# Fitting an antibody to a LexA-type DNA-binding domain

The surface this antibody Fv covers combines a helical stretch near the target's N-terminus, the loop after it, and the largely hydrophobic C-terminal tail. The target is a LexA repressor DNA-binding domain-containing protein, possibly just one domain of it. Every structure and outcome here is a computed estimate, and none has been measured.

Target sequence: MNALDVTLEKITSYFRIHGIYPTVEWLVRNMALKRKTIIDRLKQLKQAGSITLANKFEIIGVASKKPWLCMPIVGVAA

Starting antibody: VH: QVQLKESGPGLVAPSQSLSITCTVSGFSLSRSIANWVRQPPEKGLEWLGMIYINGITYYNSALKSRLSITKDNSKSQVFLKMNSLQTDDTARYYCAMRKVRSVNIYWGQGTLVTVSA VL: NIMMTQSPSSLAVSAGEKVTMSCKSSQSLFYEFLNKIFLAWYQQKPGQSPKLLIYWASTRASGVPDRFTGSGSGTDFTLTINSVQTEDLAVYYCHQVLRSSTFGGGTKLEIK

In silico complex, binder last:
Amino acid sequence: MNALDVTLEKITSYFRIHGIYPTVEWLVRNMALKRKTIIDRLKQLKQAGSITLANKFEIIGVASKKPWLCMPIVGVAA
Amino acid sequence: QVQLKESGPGLVAPSQSLSITCTVSGFSLSRSIANWVRQPPEKGLEWLGMIYINGITYYNSALKSRLSITKDNSKSQVFLKMNSLQTDDTARYYCAMRKVRSVNIYWGQGTLVTVSA
Amino acid sequence: NIMMTQSPSSLAVSAGEKVTMSCKSSQSLFYEFLNKIFLAWYQQKPGQSPKLLIYWASTRASGVPDRFTGSGSGTDFTLTINSVQTEDLAVYYCHQVLRSSTFGGGTKLEIK
């Protein structure tokens, strides 16, 4: 998986578990990358149409077509 | 305080459509992930589908062509529609929900739908 | 789809006995990206809605007595009730949520 695919998978996996999207700060900590690197990847994902961003790089949507992205009905807690 | 209540038609004729409403009280539907599950009499549980806080839906692939899940956050209601009912669609239909970032899952008591000529 | 097979289909034990029941999935339920096993256990008492007992294969839900233990990995999972109580009369379902959602056929526990 390339760097953008890994980043998108982290975003979708977080949403799968928590029901909300991760913050930039969470991605920085979880992926152990510089904030600039995360922001650059989010910009590229937005440009590719894979995510939707609001002000200050807030992730508000994902355009995933992967059939294995199912959301559990149980309390898979954060 | 938290309550989920399913309301459905009870008895339905074959080939007709089913509409069930789940009404939520005690927490916000707009921050909740909703599921529909059914259980035929004396049989196991079958997941039907779900709707996320952002409106994205996922369906059981075997039933996908017959199912539609929608919601109205302002009315605190989640809707299940199923087309082309047959007698083997007879079951107790449950809604089940959890809040975002929560371990708790709440179930309604279910509503029995009988499909009979 | 991931098939879920539970065994036995039913069993009967005396109060105080240890009970073990099995759940097997047709594919691994381990999601490497999150390091989690997407397997849950539900209890359904007669005339009641299902109740979550265990999630992530081995984590007890809030309020679930510690006599309930979930274990296993990969494709083989076990629910154990260390000392069965009369109120444990129920059907127990395993539930995978890795790809779509599939319940096992259930194991009915009766108390002699």

Numbering runs sequentially along each chain, not by an antibody scheme. Antibody residues are marked heavy-chain or light-chain, and all others are the target's. Each trial modifies the baseline, the best design so far.

## Trial 1

Are heavy-chain Arg31 to Trp and light-chain Phe33 to Glu likely to harm binding?

Yes, they are predicted to. Neither the starting antibody nor this variant docks convincingly, so no contacts explain the effect of these CDR-H1 and CDR-L1 mutations.

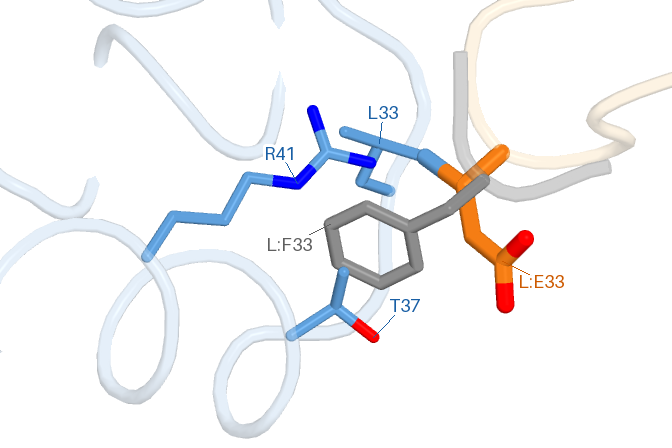
Light-chain Phe33 to Glu near Leu33, Thr37 and Arg41, with the old antibody overlaid on the new pose (old side chain gray, new orange, target blue). Throughout, dashed lines are the polar contacts of just the one model drawn; the text counts only contacts that most of the models share.

## Trial 2

Better, worse or a tie: heavy-chain Arg98 to Tyr with light-chain His95 to Tyr and Ser100 to Ala?

Worse, by prediction. These mutations make CDR-H3 and CDR-L3 less polar, but the antibody's placement remains too uncertain to suggest a cause.

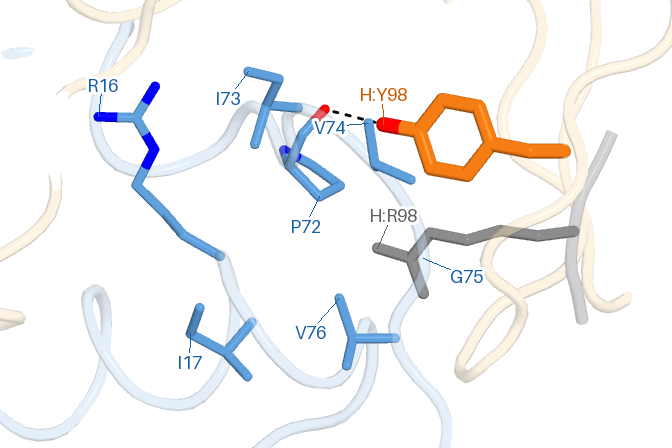
Heavy-chain Arg98 to Tyr near Arg16, Ile17 and Pro72 through Val76.

## Trial 3

Can heavy-chain Arg98 to Trp be ordered without worrying about losing binding?

No, predicted binding drops. There is still no reliable pose, but this mutation stands alone, suggesting that aromatic bulk poorly replaces the flexible, charged arginine.

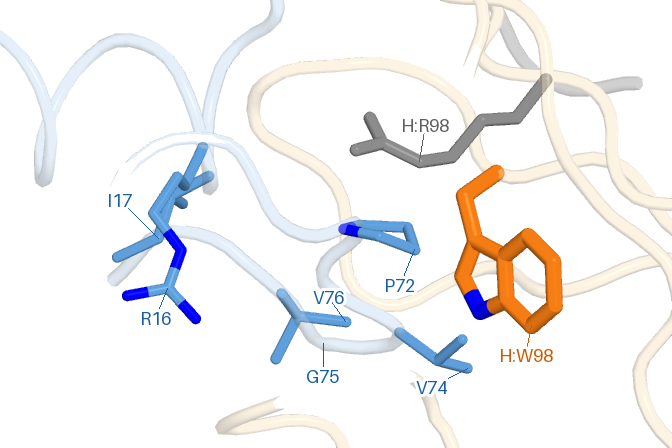
Heavy-chain Arg98 to Trp near Arg16, Ile17, Pro72 and Val74.

## Trial 4

Are heavy-chain Tyr52 to Val and Val103 to Phe a good idea or a bad one?

A good one: predicted affinity rises. A credible pose emerges, with the CDR-H2 valine against Phe15 and the CDR-H3 phenylalanine against Ile17. Both pair nonpolar surfaces, though their shares of the gain are unknown. Both enter the baseline.

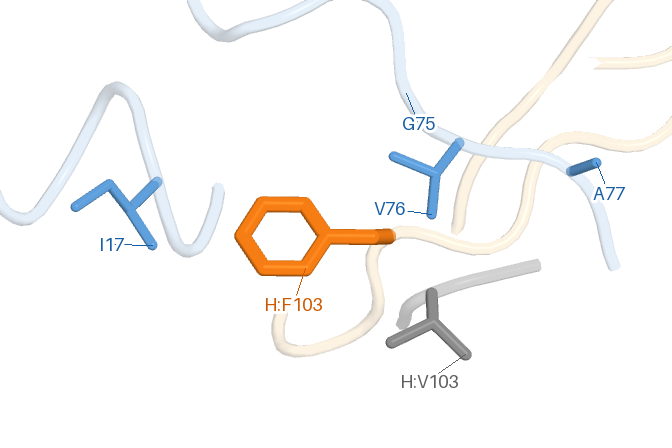
Heavy-chain Val103 to Phe beside Ile17, Gly75, Val76 and Ala77.

## Trial 5

Could heavy-chain Asn54 to Asp and Tyr58 to Arg, with light-chain Phe33 to Ile, tighten the hold?

No, the modelled hold is far looser, and the pose becomes unreliable. In the baseline, the asparagine hydrogen-bonds to the Ile60 backbone, the phenylalanine covers Glu9, Lys10 and Ser13, and the tyrosine has no stable partner. Aspartate lacks asparagine's donor group and isoleucine offers less surface, so either might contribute.

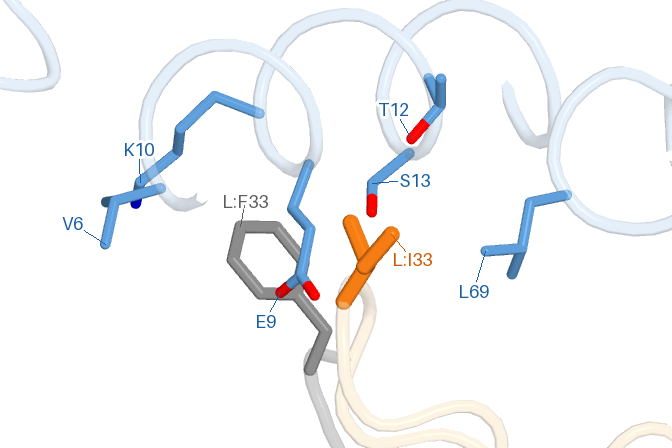
Light-chain Phe33 to Ile, overlaid on the earlier pose near Glu9, Lys10 and Ser13.

## Trial 6

Could you say whether heavy-chain Ile33 to Leu is likely to hurt the interaction?

It is actually predicted to help. Isoleucine rests on Gly19, while leucine also reaches Pro72. Branching farther from the backbone probably lets this CDR-H1 side chain bridge the target's loop and tail. Leucine is kept.

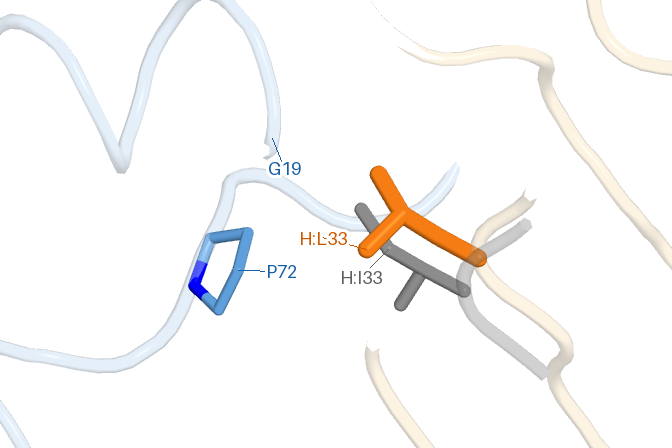
Heavy-chain Ile33 to Leu beside Gly19 and Pro72.

## Trial 7

Is harm likely from heavy-chain Tyr58 to Leu with light-chain Tyr31 to Arg, Tyr55 to Trp and Leu98 to Ile?

Yes, predicted binding falls sharply, and no dependable pose remains. In the baseline, heavy-chain Tyr58 now hydrogen-bonds to the Cys70 backbone and lies against Cys70 and Met71. Light-chain Tyr31 hydrogen-bonds to Glu9 and Ser13 and touches Arg16. Light-chain Tyr55, in the framework, covers Val76, and the light-chain Leu98 backbone bonds to Arg16. Removing hydroxyls and placing a positive charge near Arg16 are plausible costs.

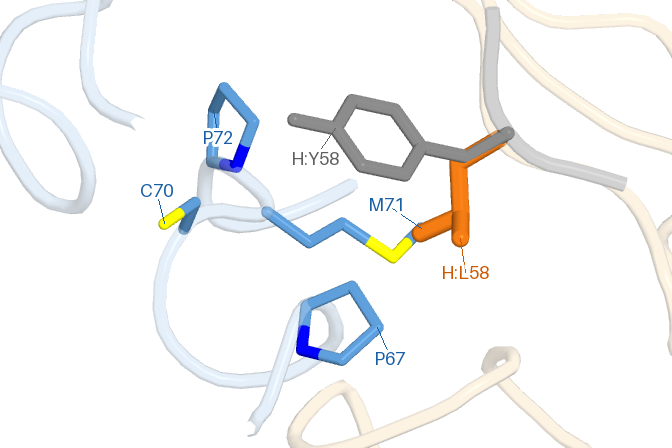
Heavy-chain Tyr58 to Leu, overlaid on the earlier pose near Cys70, Met71 and Pro72.

## Trial 8

How would you rate heavy-chain Val52 to Lys with light-chain Leu34 to Glu and Phe38 to Ser: better, worse or tied?

Far worse in the prediction, with no trustworthy placement. The valine sits on Phe15 and Pro72, the leucine on Ser13 and Ile17, and the phenylalanine on Arg16 and Ile73. Their replacements are all charged or polar, which probably suits these largely greasy patches poorly.

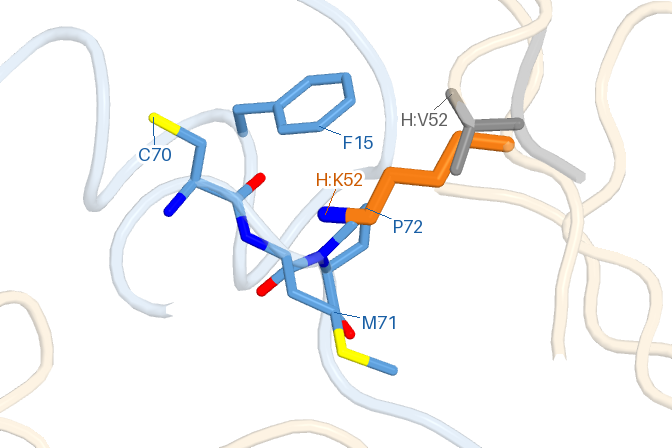
Heavy-chain Val52 to Lys, overlaid on the earlier pose near Phe15 and Pro72.

## Trial 9

Is heavy-chain Phe103 to Ser safe to order?

Yes, predicted binding holds about steady. Serine gives up packing on Ile17, Val76 and Ala77 and backbone hydrogen bonds to Ala77 and Ala78, while light-chain Leu52 leaves the tail. The contacts do not explain why this costs so little. The baseline keeps phenylalanine.

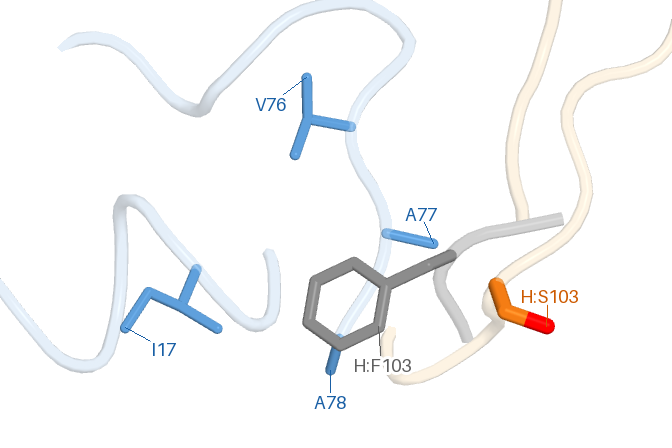
Heavy-chain Phe103 to Ser near Ile17, Val76, Ala77 and Ala78.

## Trial 10

Good idea or bad: heavy-chain Phe103 to Ser with light-chain Tyr31 to Asp, Leu98 to Tyr and Arg99 to Tyr?

Bad, as predicted binding drops. Aspartate forms a salt bridge with Arg16 in place of hydrogen bonds to Glu9 and Ser13. Light-chain Tyr98 keeps the backbone bond to Arg16, light-chain Tyr99 adds Pro67 to its Trp68 contact, and serine touches only Val76. The pose shifts, and heavy-chain Arg98 loses its bond to the Ile73 backbone. Since serine alone is tolerated, the light-chain mutations are probably involved.

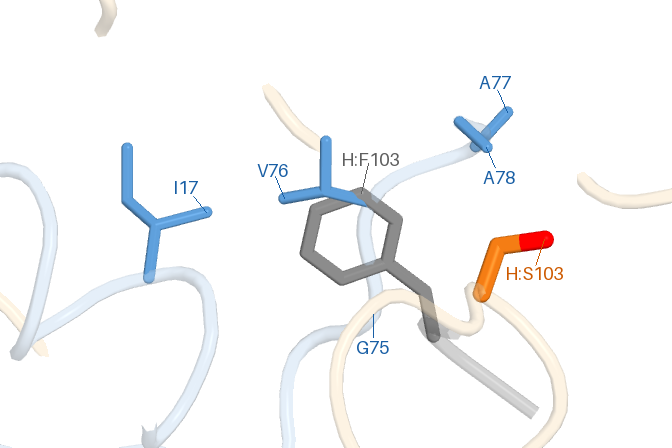
Heavy-chain Phe103 to Ser near Ile17 and Gly75 through Ala78.

## Trial 11

Might heavy-chain Ile53 to Val and Asn104 to Phe, with light-chain Leu98 to Tyr, give a firmer grip?

No, a looser one is predicted. Phenylalanine packs on Val76 and Ala78, which asparagine only grazes, and tyrosine keeps the backbone bond to Arg16. However, valine loses Ile20, heavy-chain Val52 leaves Phe15, and heavy-chain Phe103 leaves Ile17. Extra tail contact may come at the helix's expense.

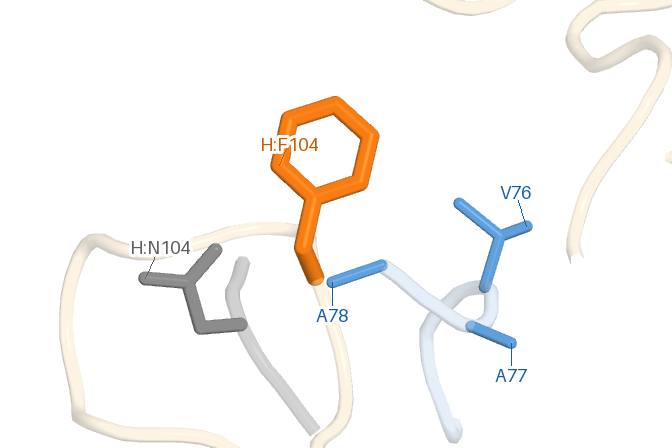
Heavy-chain Asn104 to Phe beside Val76, Ala77 and Ala78.

## Trial 12

Would you expect light-chain Phe33 to Met, Ser62 to Asp and Ser101 to Gly to hurt the interaction?

Yes, they are predicted to weaken it. Methionine retains the Glu9 contact, light-chain position 62 stays off the target, and glycine loses only a faint touch on Val74. The contacts offer little explanation.

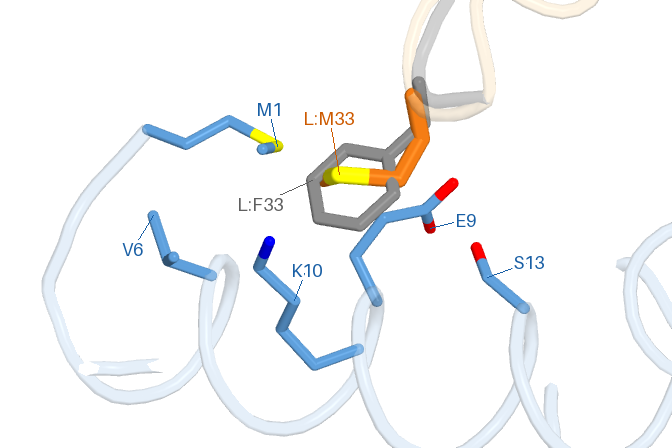
Light-chain Phe33 to Met near Met1, Glu9, Lys10 and Ser13.

## Trial 13

Is heavy-chain Asn35 to Phe, with light-chain Leu98 to Trp and Arg99 to Lys, likely to be harmful?

No, the prediction is a benefit. Tryptophan keeps the backbone bond to Arg16 and adds packing against it, as suits a broad ring beside arginine. Phenylalanine gives Val74 a nonpolar partner, and lysine preserves the Trp68 contact. Light-chain Tyr31 loses its bond to Ser13, apparently an affordable price. All three mutations carry forward.

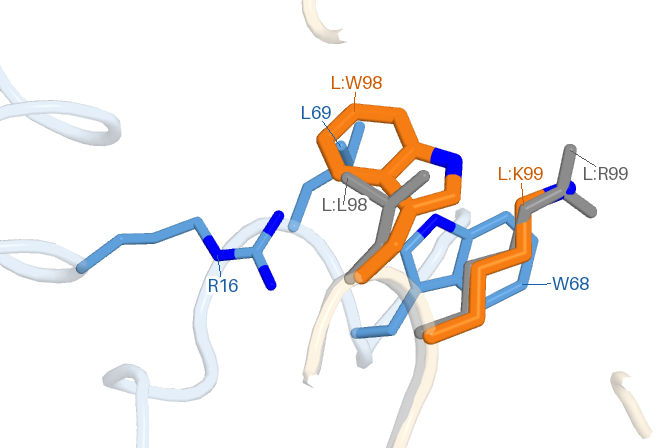
Light-chain Leu98 to Trp and Arg99 to Lys beside Arg16, Trp68 and Leu69.

## Trial 14

Do heavy-chain Thr57 to Ser and Lys99 to Asp, with light-chain Trp56 to Tyr, come out better, worse or tied?

Better, as modelled. The CDR-L2 tyrosine keeps Ile17 and exchanges Ile73 for Val76. Neither heavy-chain position touches the target steadily, so any effect there is presumably indirect. Contacts around His18, Gly19 and Ile20 rearrange, leaving no clear cause. The baseline takes all three.

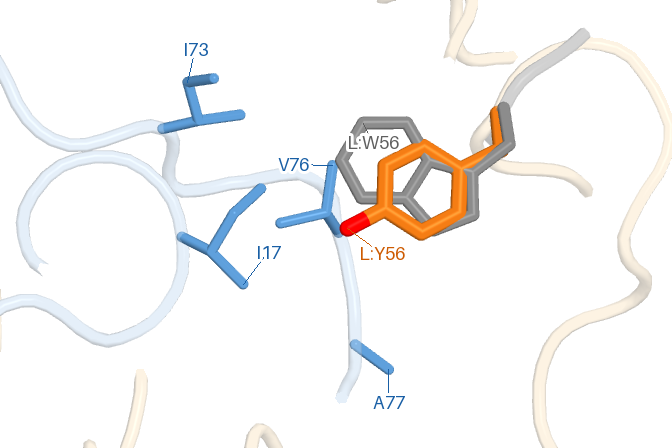
Light-chain Trp56 to Tyr near Ile17, Ile73, Val76 and Ala77.

## Trial 15

Can heavy-chain Ile53 to Val, with light-chain Phe38 to Asn, Val97 to Thr and Ser100 to Gly, be ordered without risking binding?

Yes, binding is expected to improve. Asparagine trades packing on Ile17 and Ile73 for a hydrogen bond to Arg16. Threonine keeps Ile73 and adds a backbone bond to Arg16. Valine and glycine, like their predecessors, only brush the target. Supplying acceptors to Arg16 is a plausible explanation, though no mutation is isolated. All four are kept.

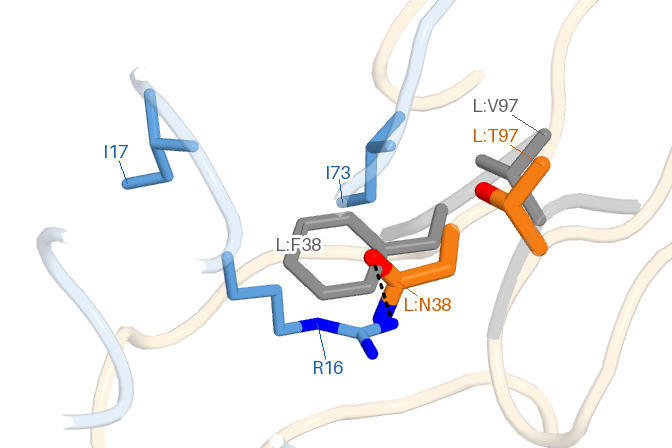
Light-chain Val97 to Thr and Phe38 to Asn beside Arg16, Ile17 and Ile73.

## Trial 16

Are heavy-chain Ile105 to Tyr and light-chain Gly100 to Tyr a good or bad idea?

A bad one: predicted affinity falls. Both sites go from marginal contact to packing, the heavy-chain ring on Val74 through Val76, with hydrogen bonds to the tail's backbone, and the light-chain ring on Trp68 and Met71. Yet heavy-chain Leu33 and Arg98 lose Val74, and that arginine's bond to Ile73 breaks. The added bulk may displace more useful contacts.

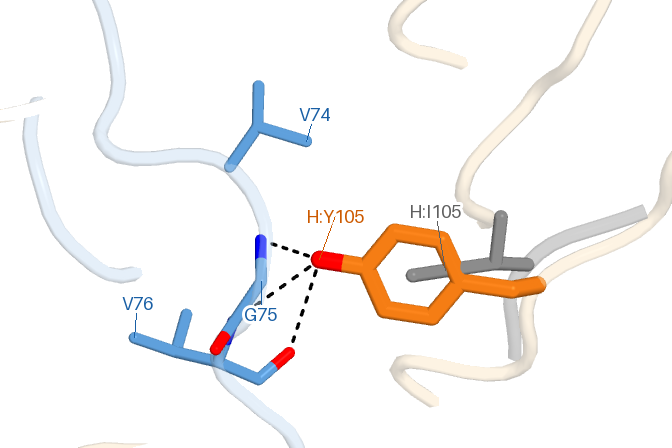
Heavy-chain Ile105 to Tyr beside Val74, Gly75 and Val76.

## Trial 17

Could heavy-chain Ile105 to Leu and light-chain Tyr31 to Thr strengthen the hold?

No, the computed hold is much weaker. Leucine merely skims Gly75, and heavy-chain Leu33 and Arg98 again lose Val74. Threonine gives up the tyrosine's hydrogen bond to Glu9 and its packing on Glu9, Ser13 and Leu69. It is probably too short to reach them.

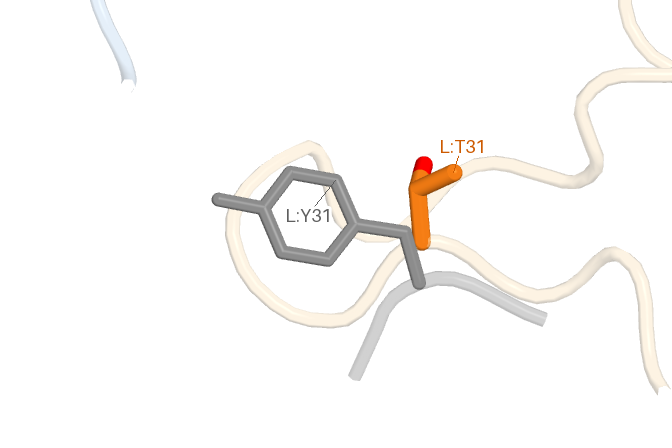
Light-chain Tyr31 to Thr, with the old antibody overlaid on the new pose and no target residue close enough to draw.

## Trial 18

Could you tell whether heavy-chain Ile105 to Val, with light-chain Tyr56 to Trp and Gly100 to Asp, hurts the interaction?

Yes, it is predicted to. Tryptophan extends from Val76 to Ile17 and Ile73, but valine and aspartate lose their sites' faint contacts. Light-chain Tyr31 loses its bond to Glu9, and heavy-chain Leu33 and Arg98 lose Val74, which may outweigh the broader packing.

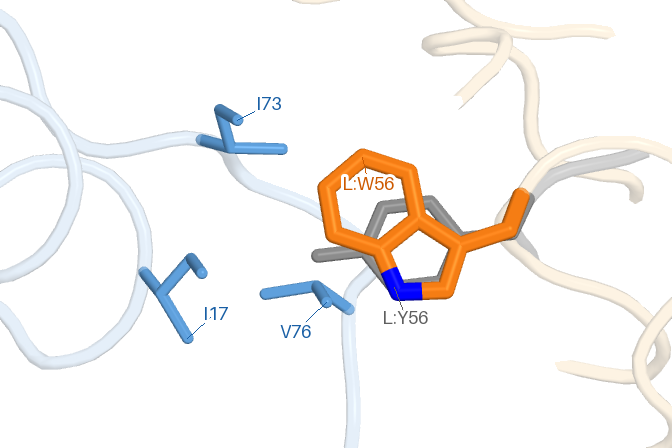
Light-chain Tyr56 to Trp beside Ile17, Ile73 and Val76.

## What this target wants

The best design comes from trial 15. It has a confidently modelled interface and is predicted to bind far better than the start.

Final antibody: VH: QVQLKESGPGLVAPSQSLSITCTVSGFSLSRSLAFWVRQPPEKGLEWLGMIVVNGISYYNSALKSRLSITKDNSKSQVFLKMNSLQTDDTARYYCAMRDVRSFNIYWGQGTLVTVSA VL: NIMMTQSPSSLAVSAGEKVTMSCKSSQSLFYEFLNKINLAWYQQKPGQSPKLLIYYASTRASGVPDRFTGSGSGTDFTLTINSVQTEDLAVYYCHQTWKGSTFGGGTKLEIK

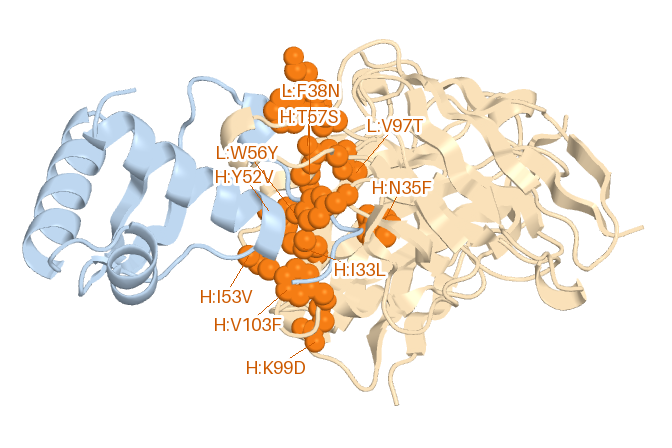
The final complex, with the target pale blue, the antibody pale orange and side chains that differ from the start as orange spheres.

The predictions favor nonpolar cover for the tail and its neighbors: heavy-chain Leu33 and Phe35 on Val74, heavy-chain Val52 on Phe15 and Pro72, and light-chain Tyr55 and Tyr56 on Val76. Heavy-chain Phe103 also packs here, although serine is tolerated in its place.

They also favor well-placed hydrogen bonds. Arg16 takes acceptors from light-chain Asn38 and the light-chain Thr97 backbone, with light-chain Trp98 packed alongside. Light-chain Tyr31 reaches Glu9, heavy-chain Tyr58 reaches the Cys70 backbone, and heavy-chain Arg98 bonds to the backbones of Ile17, His18 and Ile73.

With the caution that most mutations come in groups, the predictions argue against replacing those last three residues, putting charge on the nonpolar patches, or altering heavy-chain Ile105. Extra bulk along the tail is also best avoided when it costs the contacts already in place.